# Substitutions in a minibinder against ThsB

The target is the Thoeris protein ThsB TIR-like domain-containing protein.

Target sequence: MPTRKRLFVSFDYDNDETLKTFLIGQSKHDDTPFDVADASVKEHLTGDWQGKVRERIRRADVVCVLCGTRTHTANGVSIEYSIAKQLGKPLFLLKGYRDADCTRPKGAESEKMYNWTWENLKTLIHGGR

Starting binder: SKSEFESMSFQELIRVHAKIKKMAKKNPNNKIYKKKLKEIEEVALETPPDDGDGSSGDDDDSQ

Modelled complex:
């Protein structure tokens, strides 16, 4: 049985590329419980963007939303969150900056936002909440 | 230099990287910012995310 989960990383493309970069870096360790299979791309209002994102999320085992300080305004993240909920995908929110007021994407106001620690990441990837 | 980052926690590296990323966007021709970003990313590969300060627990404010 595979021990690594395929992760889709949803993040504010315009403001929080640092967070995505750091999470991908973590995925390169041999004992990491996940591979980053896909991540947010620059959002588009029309066309095939949402269809492509839906297929990528459908193929993932779990969705991680990296929360920055402006994530509540990131329409692409809100759409990705909505798609993950529609598909019934396991999902968790990760606080990107410990000492900042990180926000949730629109529609996720009641979700827990977890601290970015190695212990939490391992638990969350495997479905612990 | 790379040594200035090696004493930083994972969360400190994120903060500094994000700050320098903003400066690099405002000054796209300044190679120093790009070099600093690469150095931070290399150090971060060897720095596990943990509590950083040691004593504070989770910040779970999702209620």
């Amino acid at each position: 049985m595979p021990t690594r989960k395929r992760l889709f990383v949803s993040f504010d493309y315009d403001n929080d590329e640092t967070l995505k970069t750091f999470l991908i870096g973590q995925s390169k360790h041999d004992d990491t419980p996940f591979d980053v299979a896909d991540a947010s791309v620059k959002e588009h209002l029309t066309g095939d963007w949402q269809g492509k994102v839906r297929e990528r999320i459908r193929r993932a085992d779990v969705v991680c939303v990296l929360c920055g300080t402006r994530t509540h305004t990131a329409n692409g993240v809100s759409i990705e969150y909505s798609i993950a909920k529609q598909l019934g995908k396991p999902l968790f929110l990760l606080k990107g900056y410990r000492d900042a007021d990180c926000t949730r994407p629109k529609g996720a106001e009641s979700e827990k936002m977890y601290n970015w620690t190695w212990e939490n990441l391992k638990t969350l990837i495997h479905g612990g909440r | 230099s790379k040594s200035e980052f090696e004493s930083m926690s994972f969360q400190e590296l994120i903060r500094v990287h994000a700050k320098i990323k903003k400066m690099a966007k405002k000054n796209p021709n300044n190679k120093i910012y790009k070099k600093k970003l690469k150095e931070i990313e290399e150090v971060a590969l060897e720095t596990p995310p943990d509590d950083g300060d040691g004593s504070s627990g989770d910040d779970d404010d999702s209620q």

All structures and binding outcomes here are computational predictions, not measurements.

## Round 1: L to F at position 13, I to V at 14, D to N at 50

Problem: Suppose these substitutions enter the reference, the best binder so far and initially the starting one. Is it predicted to bind more poorly?

Solution: Yes, far more poorly, so the reference stays. In its second helix, L13 touches target F22, and I14 touches target F22, Y97 and W116. The variant cannot be placed reliably, so its contacts offer no explanation.

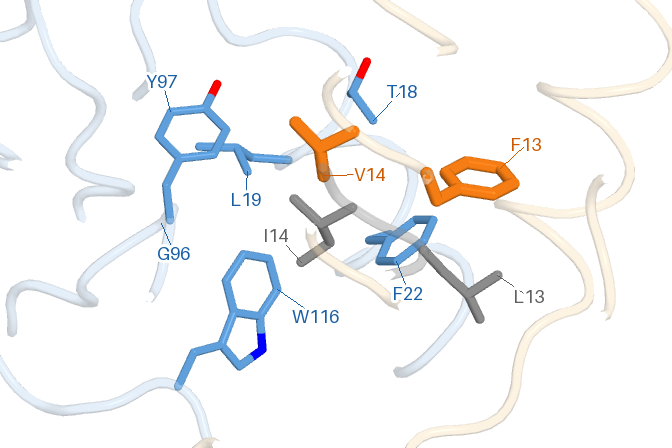
Substitutions at 13 and 14 near target F22, Y97 and W116, with old side chains gray, new ones orange and target residues blue. Only one of the repeated predictions is pictured each time, with dashes for its possible hydrogen bonds; a bond that most other predictions lack is treated as absent in the text.

## Round 2: L to I at position 13, A to W at 44, D to Y at 53

Problem: With these substitutions, is the modelled complex more or less stable?

Solution: Much less stable. Binder I13 and the third helix's W44 still meet target F22, and loop residue Y53 gains a hydrogen bond to target Q26, but the binder shifts. Branching at 13 or bulk at 44 may spoil the fit around F22.

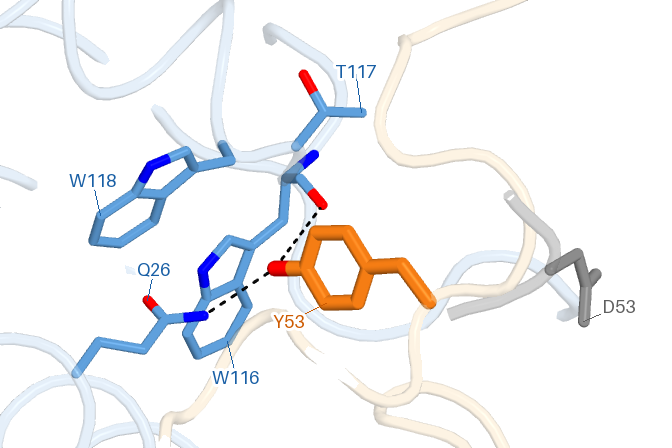
D to Y at 53 near target Q26, T117 and W118, with the old binder overlaid on the new pose.

## Round 3: H to S at position 17, D to Q at 51, D to H at 58, D to E at 60

Problem: Assume these substitutions are introduced. Is binding predicted to drop?

Solution: Yes. Binder H17 packs against and hydrogen-bonds to target T18, whereas the shorter serine retains only target F22. That loss is a plausible cause, since the three loop positions hardly engage the target before or after.

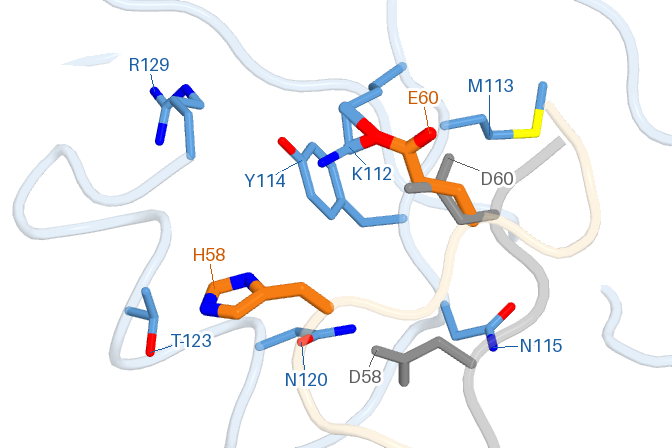
Substitutions at 58 and 60 near target K112, M113, N115 and N120.

## Round 4: A to K at position 18, L to E at 45, D to P at 58

Problem: Do these substitutions change predicted binding relative to the reference?

Solution: Yes, it strengthens, and this becomes the reference. Binder K18 keeps target T18 and reaches a hydrogen bond with target Y97. Binder E45 stays against target G25 and adds a salt bridge to target K28, while P58 remains peripheral. The pose shifts, and binder Q11 gains a bond to the target's G96 backbone. The added polar contacts probably help, though their contributions cannot be separated.

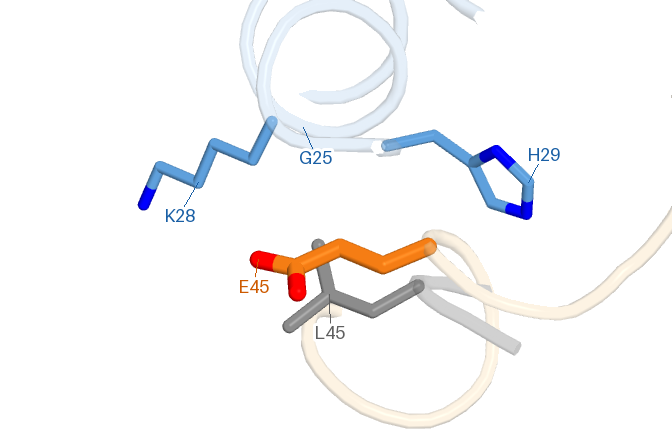
L to E at 45 beside target G25, K28 and H29.

## Round 5: K to A at position 18, A to S at 44, E to Q at 45, P to A at 49

Problem: Suppose the new reference takes these substitutions. Is it a poorer binder in the prediction?

Solution: Yes, a poorer one. The bond to target Y97 and the salt bridge to target K28 disappear, while binder S44 still meets target F22. In the binder's loop, P49 rests against target Q26, W116, T117 and W118; alanine keeps only W118, suggesting that proline's rigid ring suits this patch.

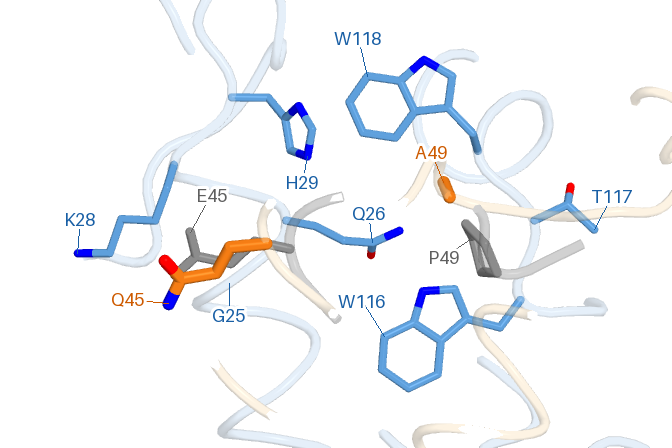
Substitutions at 45 and 49 near target K28, H29 and W116 to W118.

## Round 6: F to N at position 10, L to K at 13, E to F at 46, P to V at 48

Problem: With these substitutions, is the computed complex more or less stable?

Solution: Far less stable. Binder F10 packs against target F22, Q26 and W116; asparagine offers just a hydrogen bond to Q26. Binder K13 brings a charge beside F22. Making this hydrophobic patch polar probably costs more than V48 gains by touching target H29.

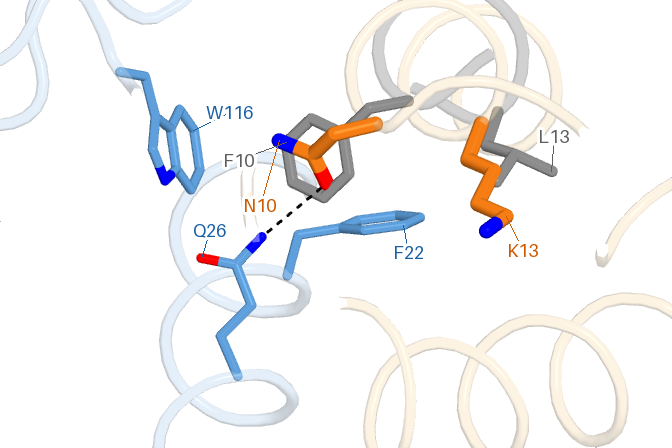
Substitutions at 10 and 13 near target F22, Q26 and W116.

## Round 7: E to Q at position 41, D to M at 60, S to R at 62

Problem: Assume these substitutions are made. Is binding predicted to fall?

Solution: No, it stays about level, and the reference is kept. Binder Q41 touches target T21 as glutamate does, so the charge seems dispensable. In the binder's tail, M60 reaches target Y114 and R62 grazes target R104, without evident benefit.

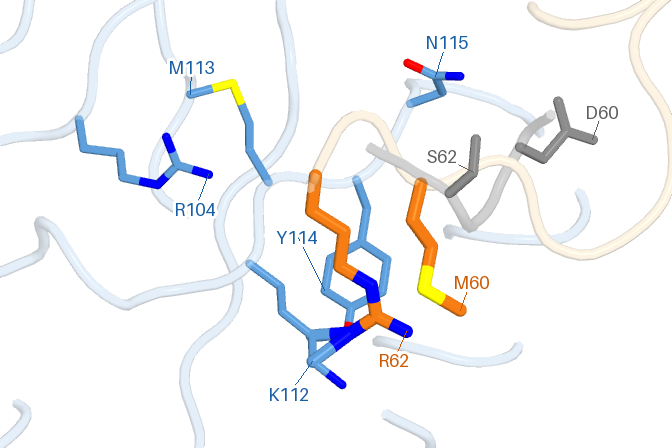
Substitutions at 60 and 62 near target R104 and Y114, with the old binder overlaid on the new pose.

## Round 8: L to V at position 13, P to L at 48, S to A at 55

Problem: Is this variant expected to bind differently from the reference?

Solution: Yes, much more weakly. Binder L48 settles against target H29 and W118, but the pose moves, separating binder Q11 from target G96 and binder K18 from target T18. The shorter V13 may sit less well on target F22, or losing proline may loosen the loop.

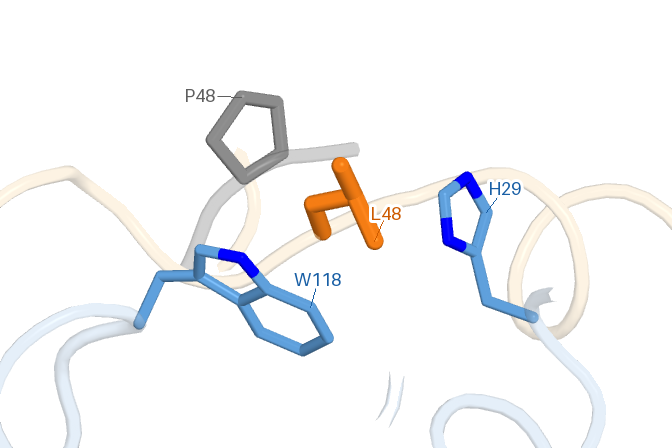
P to L at 48 beside target H29 and W118.

## Round 9: L to Y at position 13, A to Y at 44, E to N at 45, P to A at 49

Problem: Suppose these substitutions are present. Does the prediction show a poorer binder?

Solution: Yes, a far poorer one. Binder positions 13 and 44 both face target F22, so two tyrosines might crowd it. With no trustworthy placement of the variant, that remains a guess.

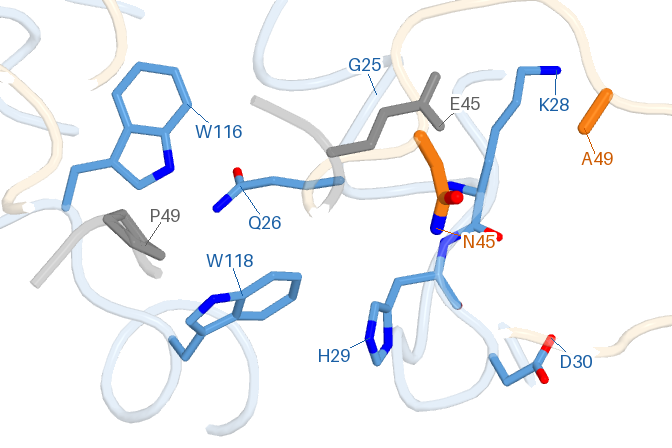
Substitutions at 45 and 49 near target G25, K28, W116 and W118.

## Round 10: L to R at position 13, A to P at 44, E to L at 46

Problem: Do these substitutions make the modelled complex more or less stable?

Solution: Much less stable. Binder R13 puts a charge by target F22, and P44 loses that contact, perhaps because proline distorts the third helix. Binder L46 now meets target F22 and G25, but in the shifted pose binder Q11 leaves target G96 and Y97.

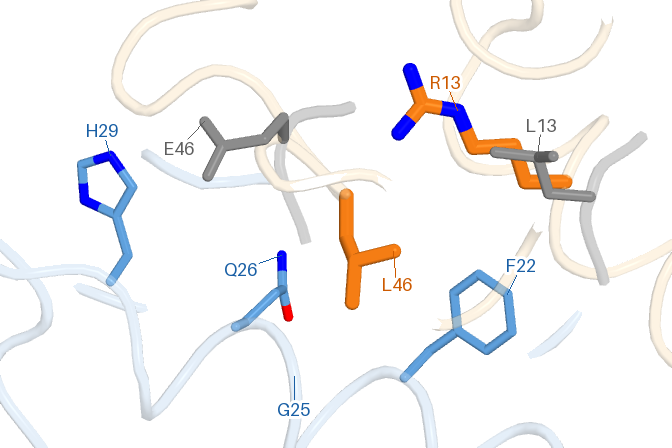
Substitutions at 13 and 46 near target F22 and G25.

## Round 11: L to T at position 13, I to L at 40, D to S at 50

Problem: Assume these substitutions go in. Is binding predicted to weaken?

Solution: Yes, sharply. Binder T13 still touches target F22 but is smaller and more polar than leucine, and L40 only brushes the ring that I40 packs against. Binder S50 loses target T117. Thinner hydrophobic cover over F22 is a likely explanation.

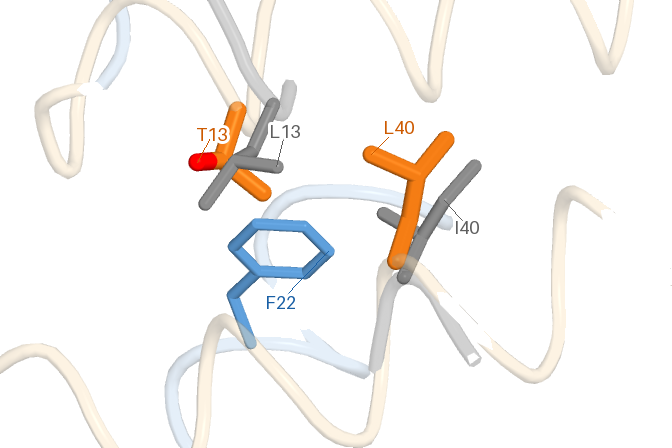
Substitutions at 13 and 40 around target F22.

## Round 12: E to A at position 6, H to Y at 17, E to I at 45

Problem: Does predicted binding differ from that of the reference?

Solution: Hardly at all, and the reference stays. Binder Y17 loses the hydrogen bond to target T18 but still covers T18 and F22. Binder I45 trades the salt bridge for packing against target K28, and position 6 makes no lasting contact. Packing can apparently replace these polar interactions.

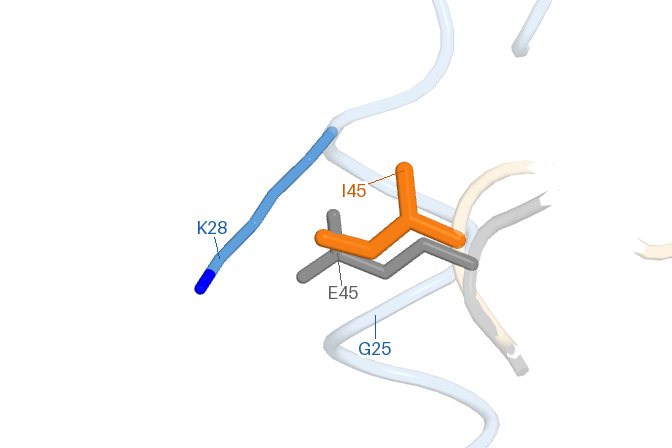
E to I at 45 beside target G25 and K28.

## Round 13: K to L at position 21, K to R at 35, D to L at 53, D to N at 59

Problem: Suppose the binder carries these substitutions. Is it predicted to bind more poorly?

Solution: No, better, and it becomes the reference. Binder K21 gives up its salt bridge with target E17, but L21 packs against that residue and binder K25, one helical turn along, takes over the bridge. Gaining packing while keeping a charge pair may explain the improvement, since R35, L53 and N59 contact little or nothing.

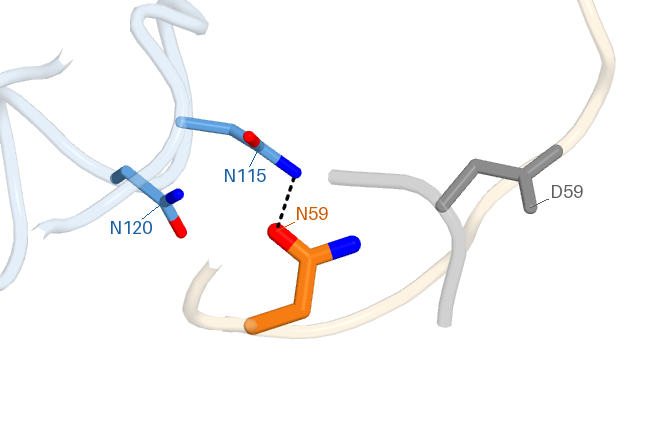
D to N at 59 near target N115 and N120, with the old binder overlaid on the new pose.

## Round 14: L to I at position 21, P to V at 49, D to N at 50

Problem: With these substitutions, is the computed complex more or less stable?

Solution: Less stable. Binder I21 leaves target E17, and binder K25 loses its salt bridge. Binder V49 keeps target W116 and T117 but loses Q26, R98 and W118. A new bond from N50 to the target's W118 backbone apparently cannot compensate.

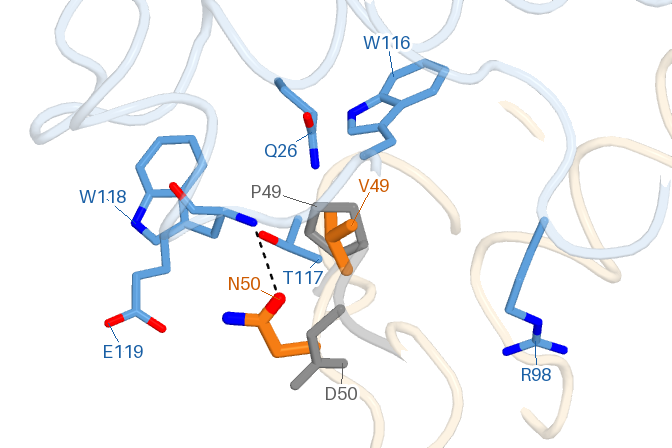
Substitutions at 49 and 50 near target Q26, R98 and W116 to W118.

## Round 15: Q to N at position 11, L to F at 13, E to Q at 41, D to P at 60

Problem: Assume these substitutions are introduced. Is binding predicted to decline?

Solution: Yes, steeply. Binder Q11 hydrogen-bonds to the target backbone at G96 and R98; asparagine, one carbon shorter, holds neither. The larger F13 touches target T18 and F22, and the binder moves, pulling its F10 off target Q26 and W116. Lost reach and added bulk could both contribute.

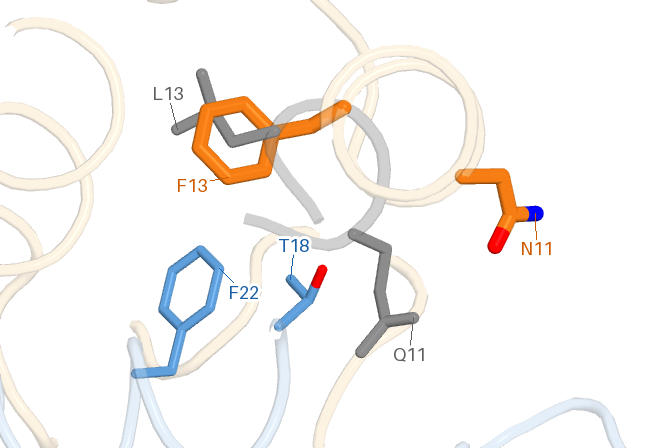
Substitutions at 11 and 13 with target T18 and F22, the old binder overlaid on the new pose.

## Round 16: F to L at position 10, K to I at 25, D to G at 51, P to S at 58

Problem: Is this variant expected to bind any differently from the reference?

Solution: Yes, far more weakly. Binder L10 retains target F22 but not Q26 or W116, suggesting that hydrophobicity without the ring's breadth is insufficient. Binder I25 cannot form the salt bridge to target E17, and L21 loses that residue too.

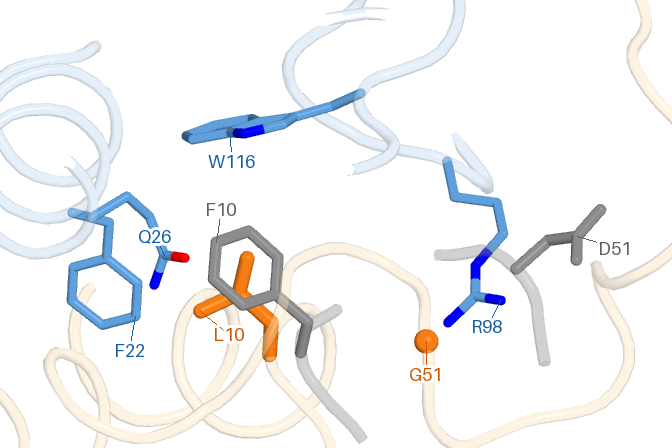
Substitutions at 10 and 51 near target F22, Q26, R98 and W116.

## Round 17: I to V at position 20, E to D at 39, S to N at 62

Problem: Suppose these substitutions are present. Is the binder poorer in the prediction?

Solution: No, about as good, and the reference stands. None of these binder positions holds a lasting target contact before or after, which probably explains why these conservative changes are tolerated.

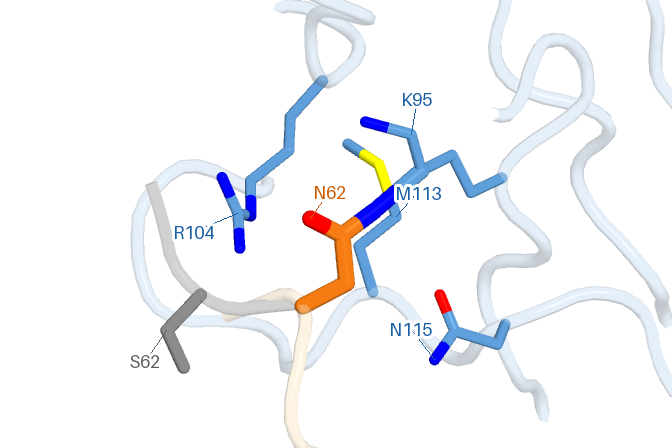
S to N at 62 with target K95, R104, M113 and N115.

## Round 18: K to N at position 18, L to F at 21, A to G at 44, D to Y at 50

Problem: Do these substitutions leave the modelled complex more or less stable?

Solution: Less stable. Binder N18 keeps the bond to target Y97 but not the packing, F21 still meets target E17, and G44 scarcely reaches target F22. Binder Y50 bonds to the target backbone at G96 and W116, while binder Q11 trades target G96, Y97 and R98 for D99. The tyrosine may displace useful contacts in making its own.

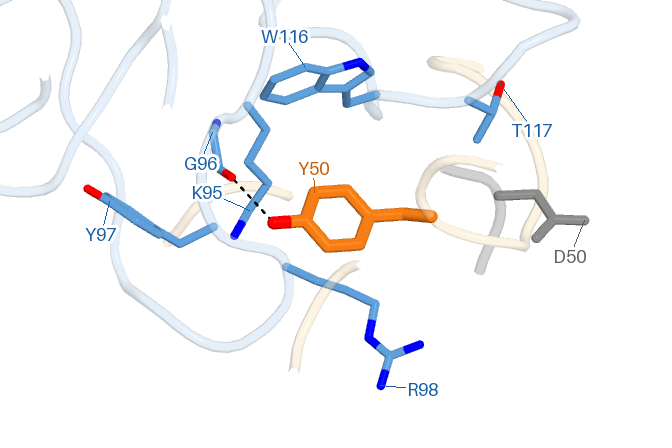
D to Y at 50 near target G96, R98 and W116.

## The final design

The best design is the reference from round 13, which carries the substitutions of rounds 4 and 13. It has a confidently modelled interface and is predicted to bind far better than the start.

Final binder: SKSEFESMSFQELIRVHKKILKMAKKNPNNKIYKRKLKEIEEVAEETPPDDGLGSSGPNDDSQ

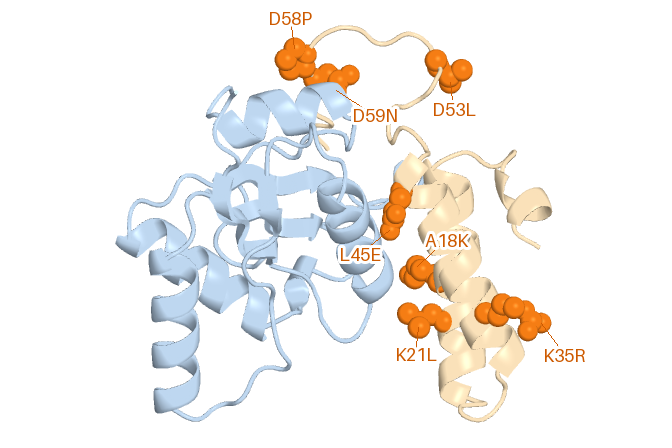
The final complex, with the target pale blue, the binder pale orange and side chains that differ from the start as orange spheres.

## What this target wants

The predictions favor a close hydrophobic fit around target F22, made by binder F10, L13, I14, I40 and a small A44. Every variant that replaces L13 or F10 fares far worse, although always alongside other substitutions.

Around that core, they favor binder Q11 reaching the target backbone at G96 and R98, a ring at 17 over target T18, and K18 against target Y97. Binder L21 and K25 suit target E17, either E or I at 45 suits target K28, and P49 suits target W116 to W118.

The predictions argue against charge, branching near the backbone or extra bulk at 13, large rings or helix breakers at 44, and shorter side chains at 10 and 11. Extra loop or tail contacts show no clear reward, especially when the helices lose their hold.